Researcher: The target is the Sporulation initiation factor Spo0A C-terminal domain-containing protein from Eubacteriales.

Target sequence: MDAEQLLRHLGATGRLVGFQYAAYMIDRVVREPNDIQLITKRLYPETARRFHTSASAVERAVRTLVRVIWQKEDHSFFNEVVGVPLTHSPSVSDFIDMSAAFLRRLNAQENTDESAYPSK

Starting nanobody, numbered sequentially: QVQLVESGGGLVQAGASLRLSCAASGSGVNYGVTRVGWYRQAPGKQRELVAAINSIGDSTNYADSVKGRFTISRDRAKNMVYLQMNSLKPEDTAVYYCNFRRVTYYSTENSWGQGTQVTVSS

A model of the two together, with the target as the first chain:
Amino acid sequence: MDAEQLLRHLGATGRLVGFQYAAYMIDRVVREPNDIQLITKRLYPETARRFHTSASAVERAVRTLVRVIWQKEDHSFFNEVVGVPLTHSPSVSDFIDMSAAFLRRLNAQENTDESAYPSK
Amino acid sequence: QVQLVESGGGLVQAGASLRLSCAASGSGVNYGVTRVGWYRQAPGKQRELVAAINSIGDSTNYADSVKGRFTISRDRAKNMVYLQMNSLKPEDTAVYYCNFRRVTYYSTENSWGQGTQVTVSS
């Protein structure tokens, strides 16, 4: 599973400007987890360069995307990604970090399924 | 913690049908369940995947040996998972286990039932 498939499952659509920005940043943090600690210095500016916009526009567009996902009546899947009910919409940083960590674990489990299970 | 109880196993003749049921309960049954499946283990063999449903992407997977004969289904409202087994063969003889996989951003958990014996005689 990649970031676009996850975002669509969470109820986002490609017509939201932040969809492409979030997908790029999530996939990047899947490969390089430490980039989340440099979101302002590195991740936002590099995303902005990639999509010909500003770092502040990237953050704002993804914040809007997160709000759209949070406002869906059925945000139970978003809570399932986190593993506990959320009482507040996550920050952009937390959203990217949680989504990337979820995808890393999910994809690692798919590789394990190709192996024999313990005979216990 | 998710608790799983399988039922519906038994002794049948080749060509018969059985339907296995898996009742899921407990804390976590509604959170992070990304895959539900049926596995089987024959004596002296490794446990193998029979059928699975992935909740993200709405996909199903079947072992090649059961394709066209077995059908997995899930009733999310009742927390039930089913395996319809048609045209049973002696090679299907095994203990069948239900599995719930929970994946979240911070953990991975697999829950297993005690299993139900399916024996297919010629």
């Amino acid at each position: 599973m990649d970031a676009e498939q996850l975002l669509r499952h969470l109820g986002a659509t490609g017509r939201l400007v932040g969809f492409q920005y979030a997908a790029y940043m999530i996939d990047r943090v899947v490969r390089e987890p430490n980039d989340i600690q440099l979101i302002t210095k590195r991740l936002y500016p590099e995303t902005a360069r990639r999509f010909h916009t500003s770092a502040s526009a990237v953050e704002r567009a993804v914040r809007t995307l997160v709000r759209v996902i949070w406002q869906k009546e059925d945000h139970s899947f978003f809570n399932e990604v986190v593993g506990v009910p959320l009482t507040h919409s996550p920050s952009v940083s937390d959203f990217i970090d949680m989504s990337a960590a979820f995808l890393r674990r999910l994809n690692a489990q798919e590789n394990t399924d190709e192996s024999a299970y313990p005979s216990k | 913690q998710v608790q799983l109880v399988e039922s519906g196993g038994g002794l049948v003749q080749a060509g018969a049908s059985l339907r296995l049921s898996c009742a899921a309960s407990g804390s976590g049954v509604n959170y992070g369940v990304t895959r539900v499946g049926w596995y089987r283990q024959a004596p002296g063999k490794q446990r193998e995947l029979v059928a699975a449903i992935n909740s993200i992407g709405d996909s199903t997977n079947y072992a090649d040996s059961v394709k066209g004969r077995f059908t997995i289904s899930r009733d999310r409202a009742k927390n039930m998972v089913y395996l319809q087994m048609n045209s049973l063969k002696p090679e299907d003889t095994a203990v069948y286990y239900c599995n719930f996989r929970r994946v979240t951003y911070y953990s991975t958990e697999n829950s297993w039932g005690q299993g139900t014996q399916v024996t297919v005689s010629s």

Every structure and binding effect here is a computed prediction, not a measurement.

The first step is S107D in CDR3, where the serine only grazes target R105. What happens?

Modeller: The predicted effect is negative, and the nanobody has no reliable placement. An acid near an arginine might seem helpful, so the contacts don't explain this. We keep the starting sequence as the working design.

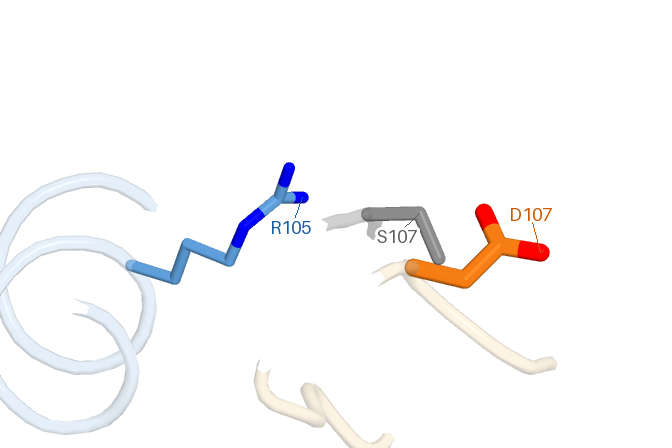
S107D near target R105, with the old side chain gray, the new one orange and target residues blue. In every panel, a dashed line is a polar contact in that particular model; the discussion ignores those that don't recur across predictions.

Researcher: What about V103W/T108N in CDR3? The valine rests against target F102, R105 and L106, and the threonine against Q109.

Modeller: The pair has a strongly negative predicted effect and is dropped. The binding position becomes uncertain. Tryptophan may be too bulky against that helix, but the two mutations can't be separated.

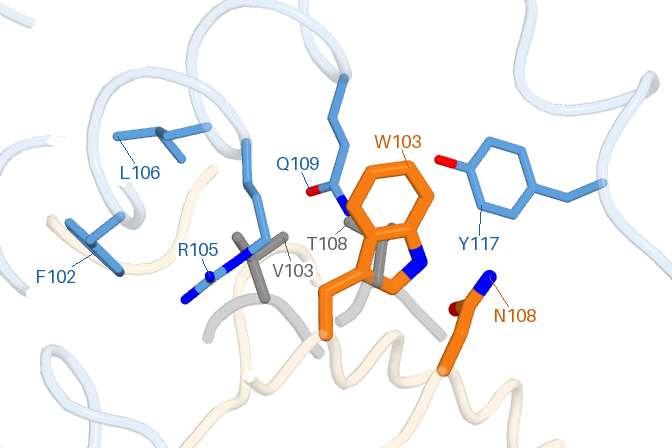
V103W/T108N with target F102, R105, L106, Q109 and Y117.

Researcher: Next is Y105T in CDR3. The tyrosine lies against target V82, M98, A101 and F102, with backbone hydrogen bonds to V81 and R105.

Modeller: Here the predicted effect is positive, so T105 enters the working design. Threonine keeps the V81 bond and the V82 and M98 contacts, and bonds to M98's backbone. The nanobody shifts, bringing its Y31 to target H9 and its R35 to E114. The smaller side chain probably lets the loop settle differently.

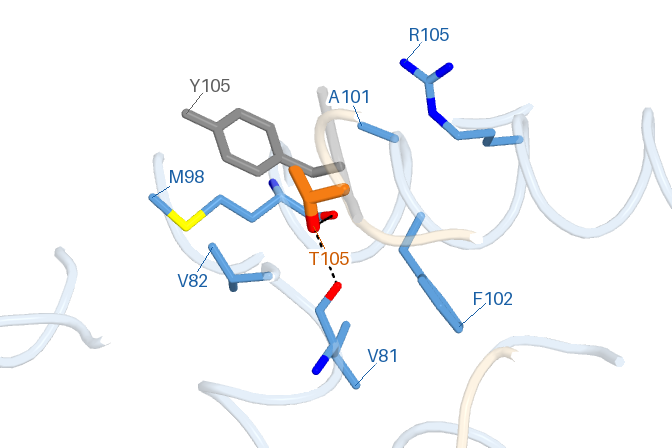
Y105T with target V81, V82, M98, A101, F102 and R105.

Researcher: And Y31M/R35I in CDR1? The tyrosine touches target H9, while the arginine lies against E114 and hydrogen-bonds to its backbone.

Modeller: The predicted effect is strongly negative, so neither stays. No dependable arrangement emerges, leaving it unclear which mutation does the damage.

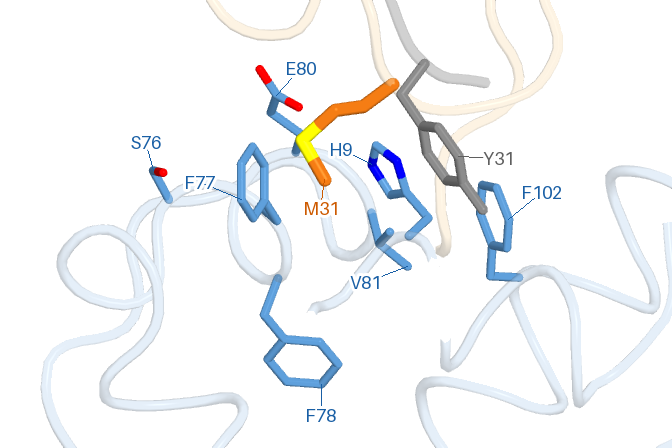
Y31M, laid onto the earlier pose, with target H9, F77, E80, V81 and F102 among its neighbours.

Researcher: N30R/G57K changes CDR1 and CDR2, at positions with no lasting target contact. How does it fare?

Modeller: Both join the working design, with a positive predicted effect. R30 forms salt bridges with target E73 and E80, hydrogen-bonds to S76 and lies against F77. K57 reaches target E110 and bonds to its backbone. Long, positive side chains plausibly suit these acidic patches, though this step can't divide the credit.

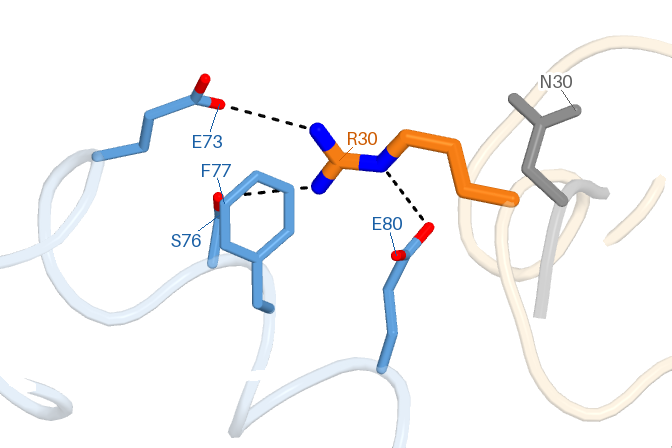
N30R with target E73, S76, F77 and E80.

Researcher: Then N110F in CDR3. The asparagine touches target P118 and hydrogen-bonds to the backbone of S119.

Modeller: The predicted effect is neutral, and N110 stays. Phenylalanine finds no stable partner, which suggests those contacts with the target's tail contribute little.

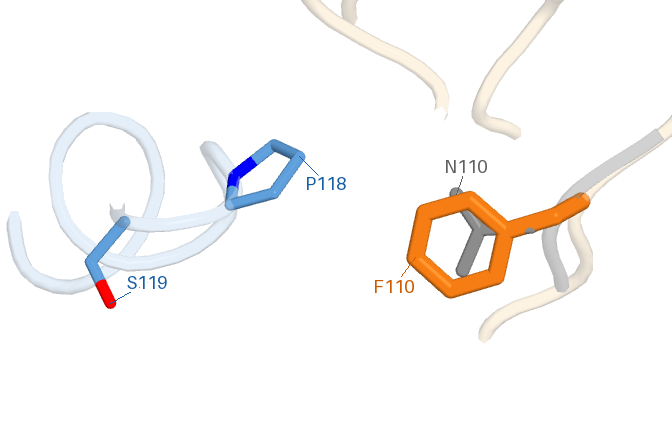
N110F with target P118 and S119.

Researcher: What does I56D/R101D do? The CDR2 isoleucine sits against target L106 and E110, and the CDR3 arginine brushes Q109, T112, E114 and P118.

Modeller: Its predicted effect is heavily negative, so we discard it. D56 lands near target E110, D101 has no persistent contact, and the nanobody moves, pulling its Y31 off target M1, L6 and F102. Repulsion from this acidic stretch is a likely cause, though neither mutation is tested alone.

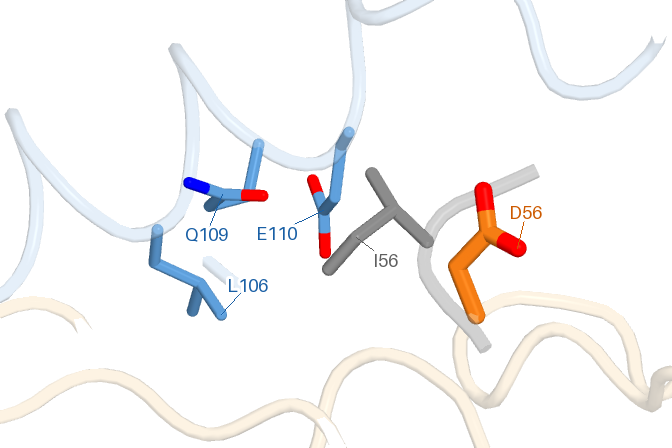
I56D with target L106, Q109 and E110.

Researcher: How about T34H in CDR1, where threonine rests on target Q109?

Modeller: That brings a large negative predicted effect, and T34 remains. Histidine holds no contact, and the nanobody repositions, with its Y31 losing target M1, L6 and H9. The ring may not fit where the compact threonine sits.

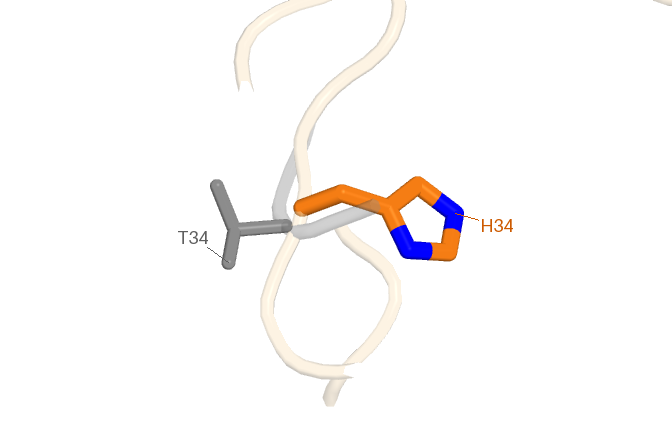
T34H, with the old binder laid onto the new pose and no target residue close enough to draw.

Researcher: Now Y31I. In the working design, this tyrosine contacts target M1, L6, H9, V81 and F102.

Modeller: The predicted effect comes out positive, and I31 is carried forward. It keeps target H9, V81 and F102, gives up M1 and L6, and adds E80, to which binder R30 also gains a backbone hydrogen bond. A compact, branched hydrophobic side chain may seat CDR1 more snugly.

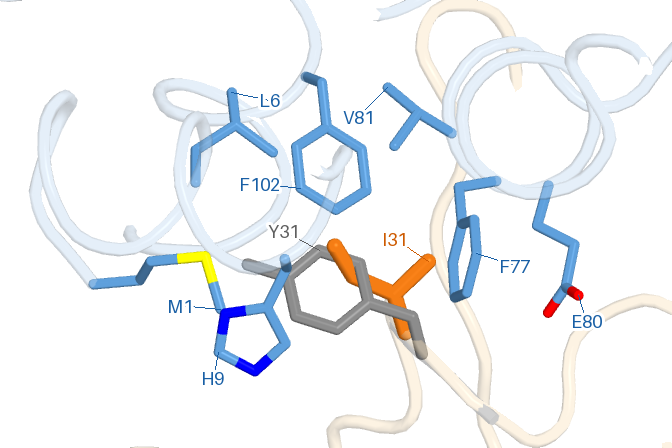
Y31I with target M1, L6, H9, F77, E80, V81 and F102.

Researcher: What about T105N? The threonine nestles against target V82 and M98 and bonds to the backbones of V81 and M98.

Modeller: The predicted effect is sharply negative, so threonine stays. Asparagine keeps those bonds and adds a backbone bond to target R105, but stops packing against M98. Binder V103 also loses target F102, and binder Y106 loses its R105 bond. This site seems to need some nonpolar surface as well as small size.

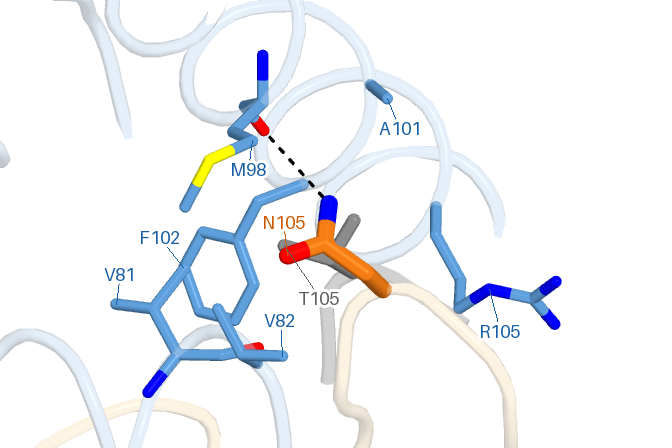
T105N with target V81, V82, M98, A101, F102 and R105.

Researcher: Next is R35K, where the arginine leans on target E114.

Modeller: The predicted effect is negligible, and we retain R35. Lysine makes the same contact, as might be expected from another long, positive side chain.

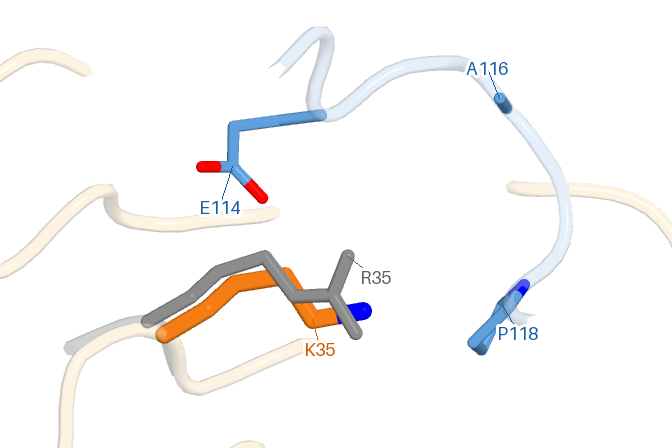
R35K with target E114, A116 and P118.

Researcher: R30N restores the original residue. The arginine engages target E73, S76, F77 and E80. What follows?

Modeller: A strongly negative predicted effect, so R30 stays. Asparagine merely skims target E80, the nanobody shifts, and its G28 and I31 lose their E80 contacts. Since K57 is still present, this isolates the arginine's value, probably as an anchor for CDR1.

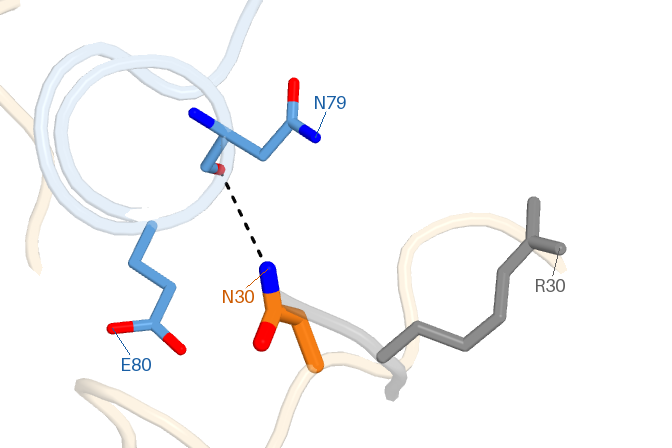
R30N with target N79 and E80, the old binder laid onto the new pose.

Researcher: And S107T, at the serine that grazes target R105?

Modeller: There is no appreciable predicted effect, so serine is kept. Threonine's contact is just as faint, and its extra methyl apparently finds nothing useful.

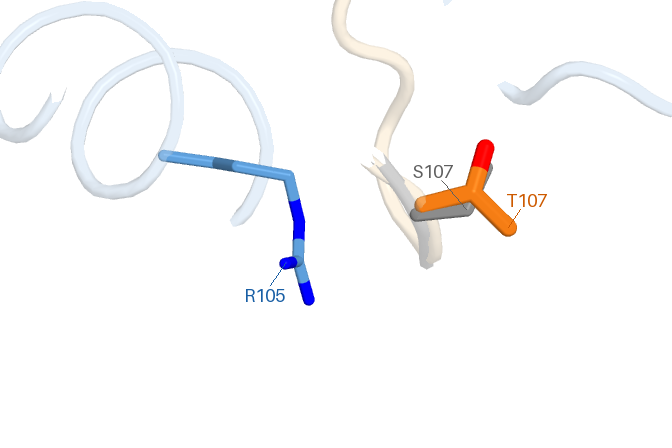
S107T with target R105.

Researcher: What of T104S in CDR3? The threonine touches target V82 and G83, bonds to V82's backbone, and uses its own backbone to bond to R105.

Modeller: The predicted effect is about neutral, and T104 remains. Serine has only light contacts, with target E80 through G83, F102 and R105. Why the looser fit costs so little isn't evident from the contacts.

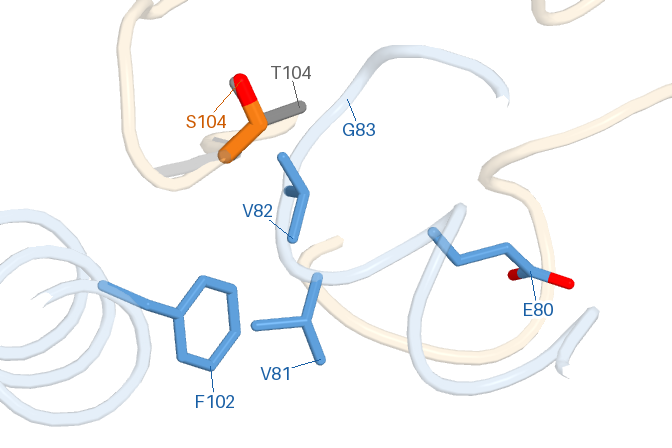
T104S with target E80, V81, V82, G83 and F102.

Researcher: R35T shortens the side chain against target E114 and removes its charge. Does that matter?

Modeller: The predicted effect is again neutral, leaving the working design unchanged. Threonine hardly reaches E114, so neither length nor charge appears essential here.

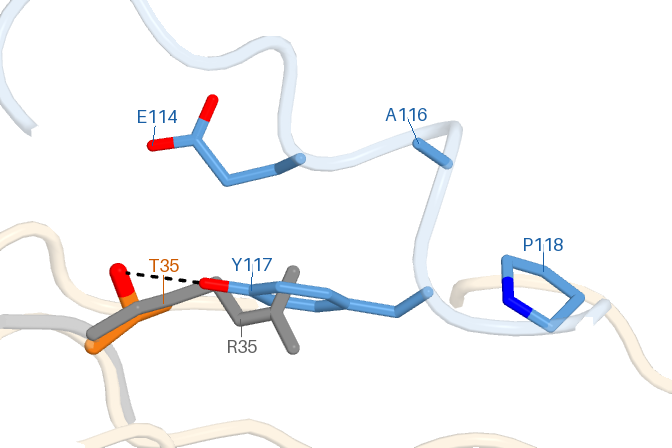
R35T with target E114, A116, Y117 and P118.

Researcher: And R35P, replacing that same arginine beside target E114?

Modeller: For proline the predicted effect is severely negative, and it is rejected. It loses target E114, while binder T34 and I56 lose Q109 and binder K57 loses E110. Since threonine is tolerated, proline's rigid backbone and missing amide hydrogen are the likelier problem.

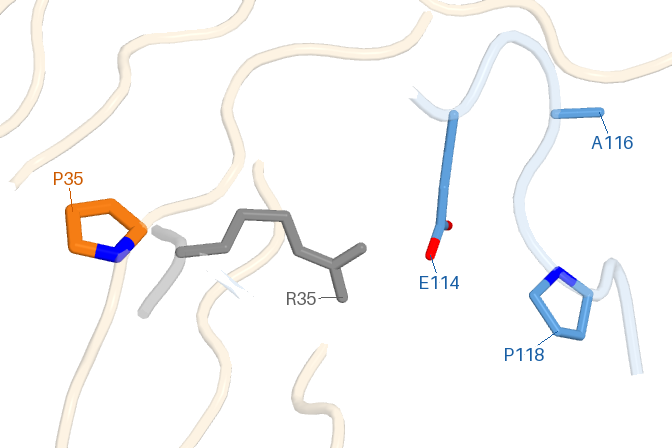
R35P with target E114, A116 and P118.

Researcher: S107I puts a hydrophobic residue where serine brushes target R105. What is the result?

Modeller: The predicted effect is essentially nil, and S107 stays. Isoleucine also just grazes R105, and binder R30 loses its backbone bond to target E80 without evident cost. Position 107 seems peripheral, although aspartate is disfavored there.

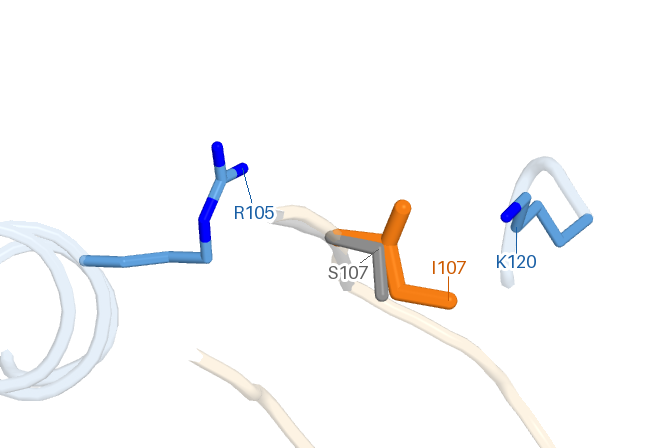
S107I with target R105 and K120.

Researcher: Then I31S/T105Y. The isoleucine contacts target H9, E80, V81 and F102; the threonine touches V82 and M98 and bonds to the V81 and M98 backbones.

Modeller: Together their predicted effect is strongly negative, and neither is kept. S31 trades its packing for a bond to target G83's backbone, while Y105 regains target A101 and F102. The nanobody shifts, and its R30 loses target E73 and S76. Lost hydrophobic contact and restored bulk may both contribute.

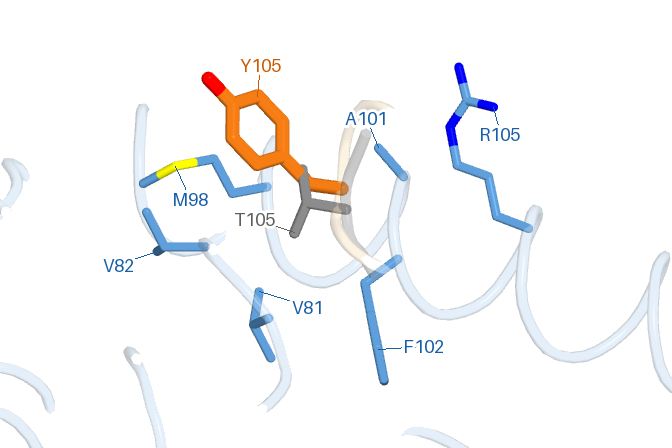
T105Y with target V81, V82, M98, A101, F102 and R105.

Researcher: Which design comes out best, and what does this target want?

Modeller: The best carries N30R/Y31I/G57K/Y105T. Its predicted binding is far better than the start's, with a confidently modelled interface.

Final sequence: QVQLVESGGGLVQAGASLRLSCAASGSGVRIGVTRVGWYRQAPGKQRELVAAINSIKDSTNYADSVKGRFTISRDRAKNMVYLQMNSLKPEDTAVYYCNFRRVTTYSTENSWGQGTQVTVSS

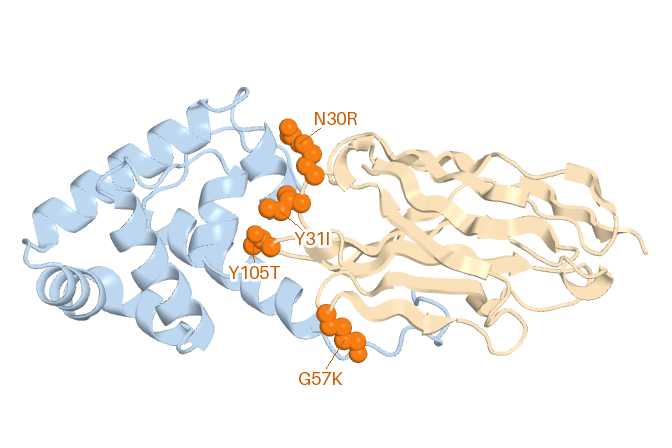
The final complex, with the target pale blue, the binder pale orange and side chains that differ from the start as orange spheres.

The predictions favor arginine at binder position 30, reaching target E73 and E80, beside a branched hydrophobic residue at 31 against H9, V81 and F102. At binder 105 they favor threonine, which is small and combines backbone bonding with nonpolar contact at target V82 and M98. Threonine is also preferred to histidine at binder 34, against target Q109.

Binder V103 on the target's F102 to Q109 helix, and I56 and K57 near target E110, belong to the modelled interface, but their individual worth is untested. Binder positions 35, 104, 107 and 110 tolerate some substitutions without gaining from them.

The predictions argue against asparagine at binder 30 or 105, proline at 35 and aspartate at 107. On evidence from paired mutations only, they also discourage bulk at 103 and acids facing the target's E110 to E114 stretch.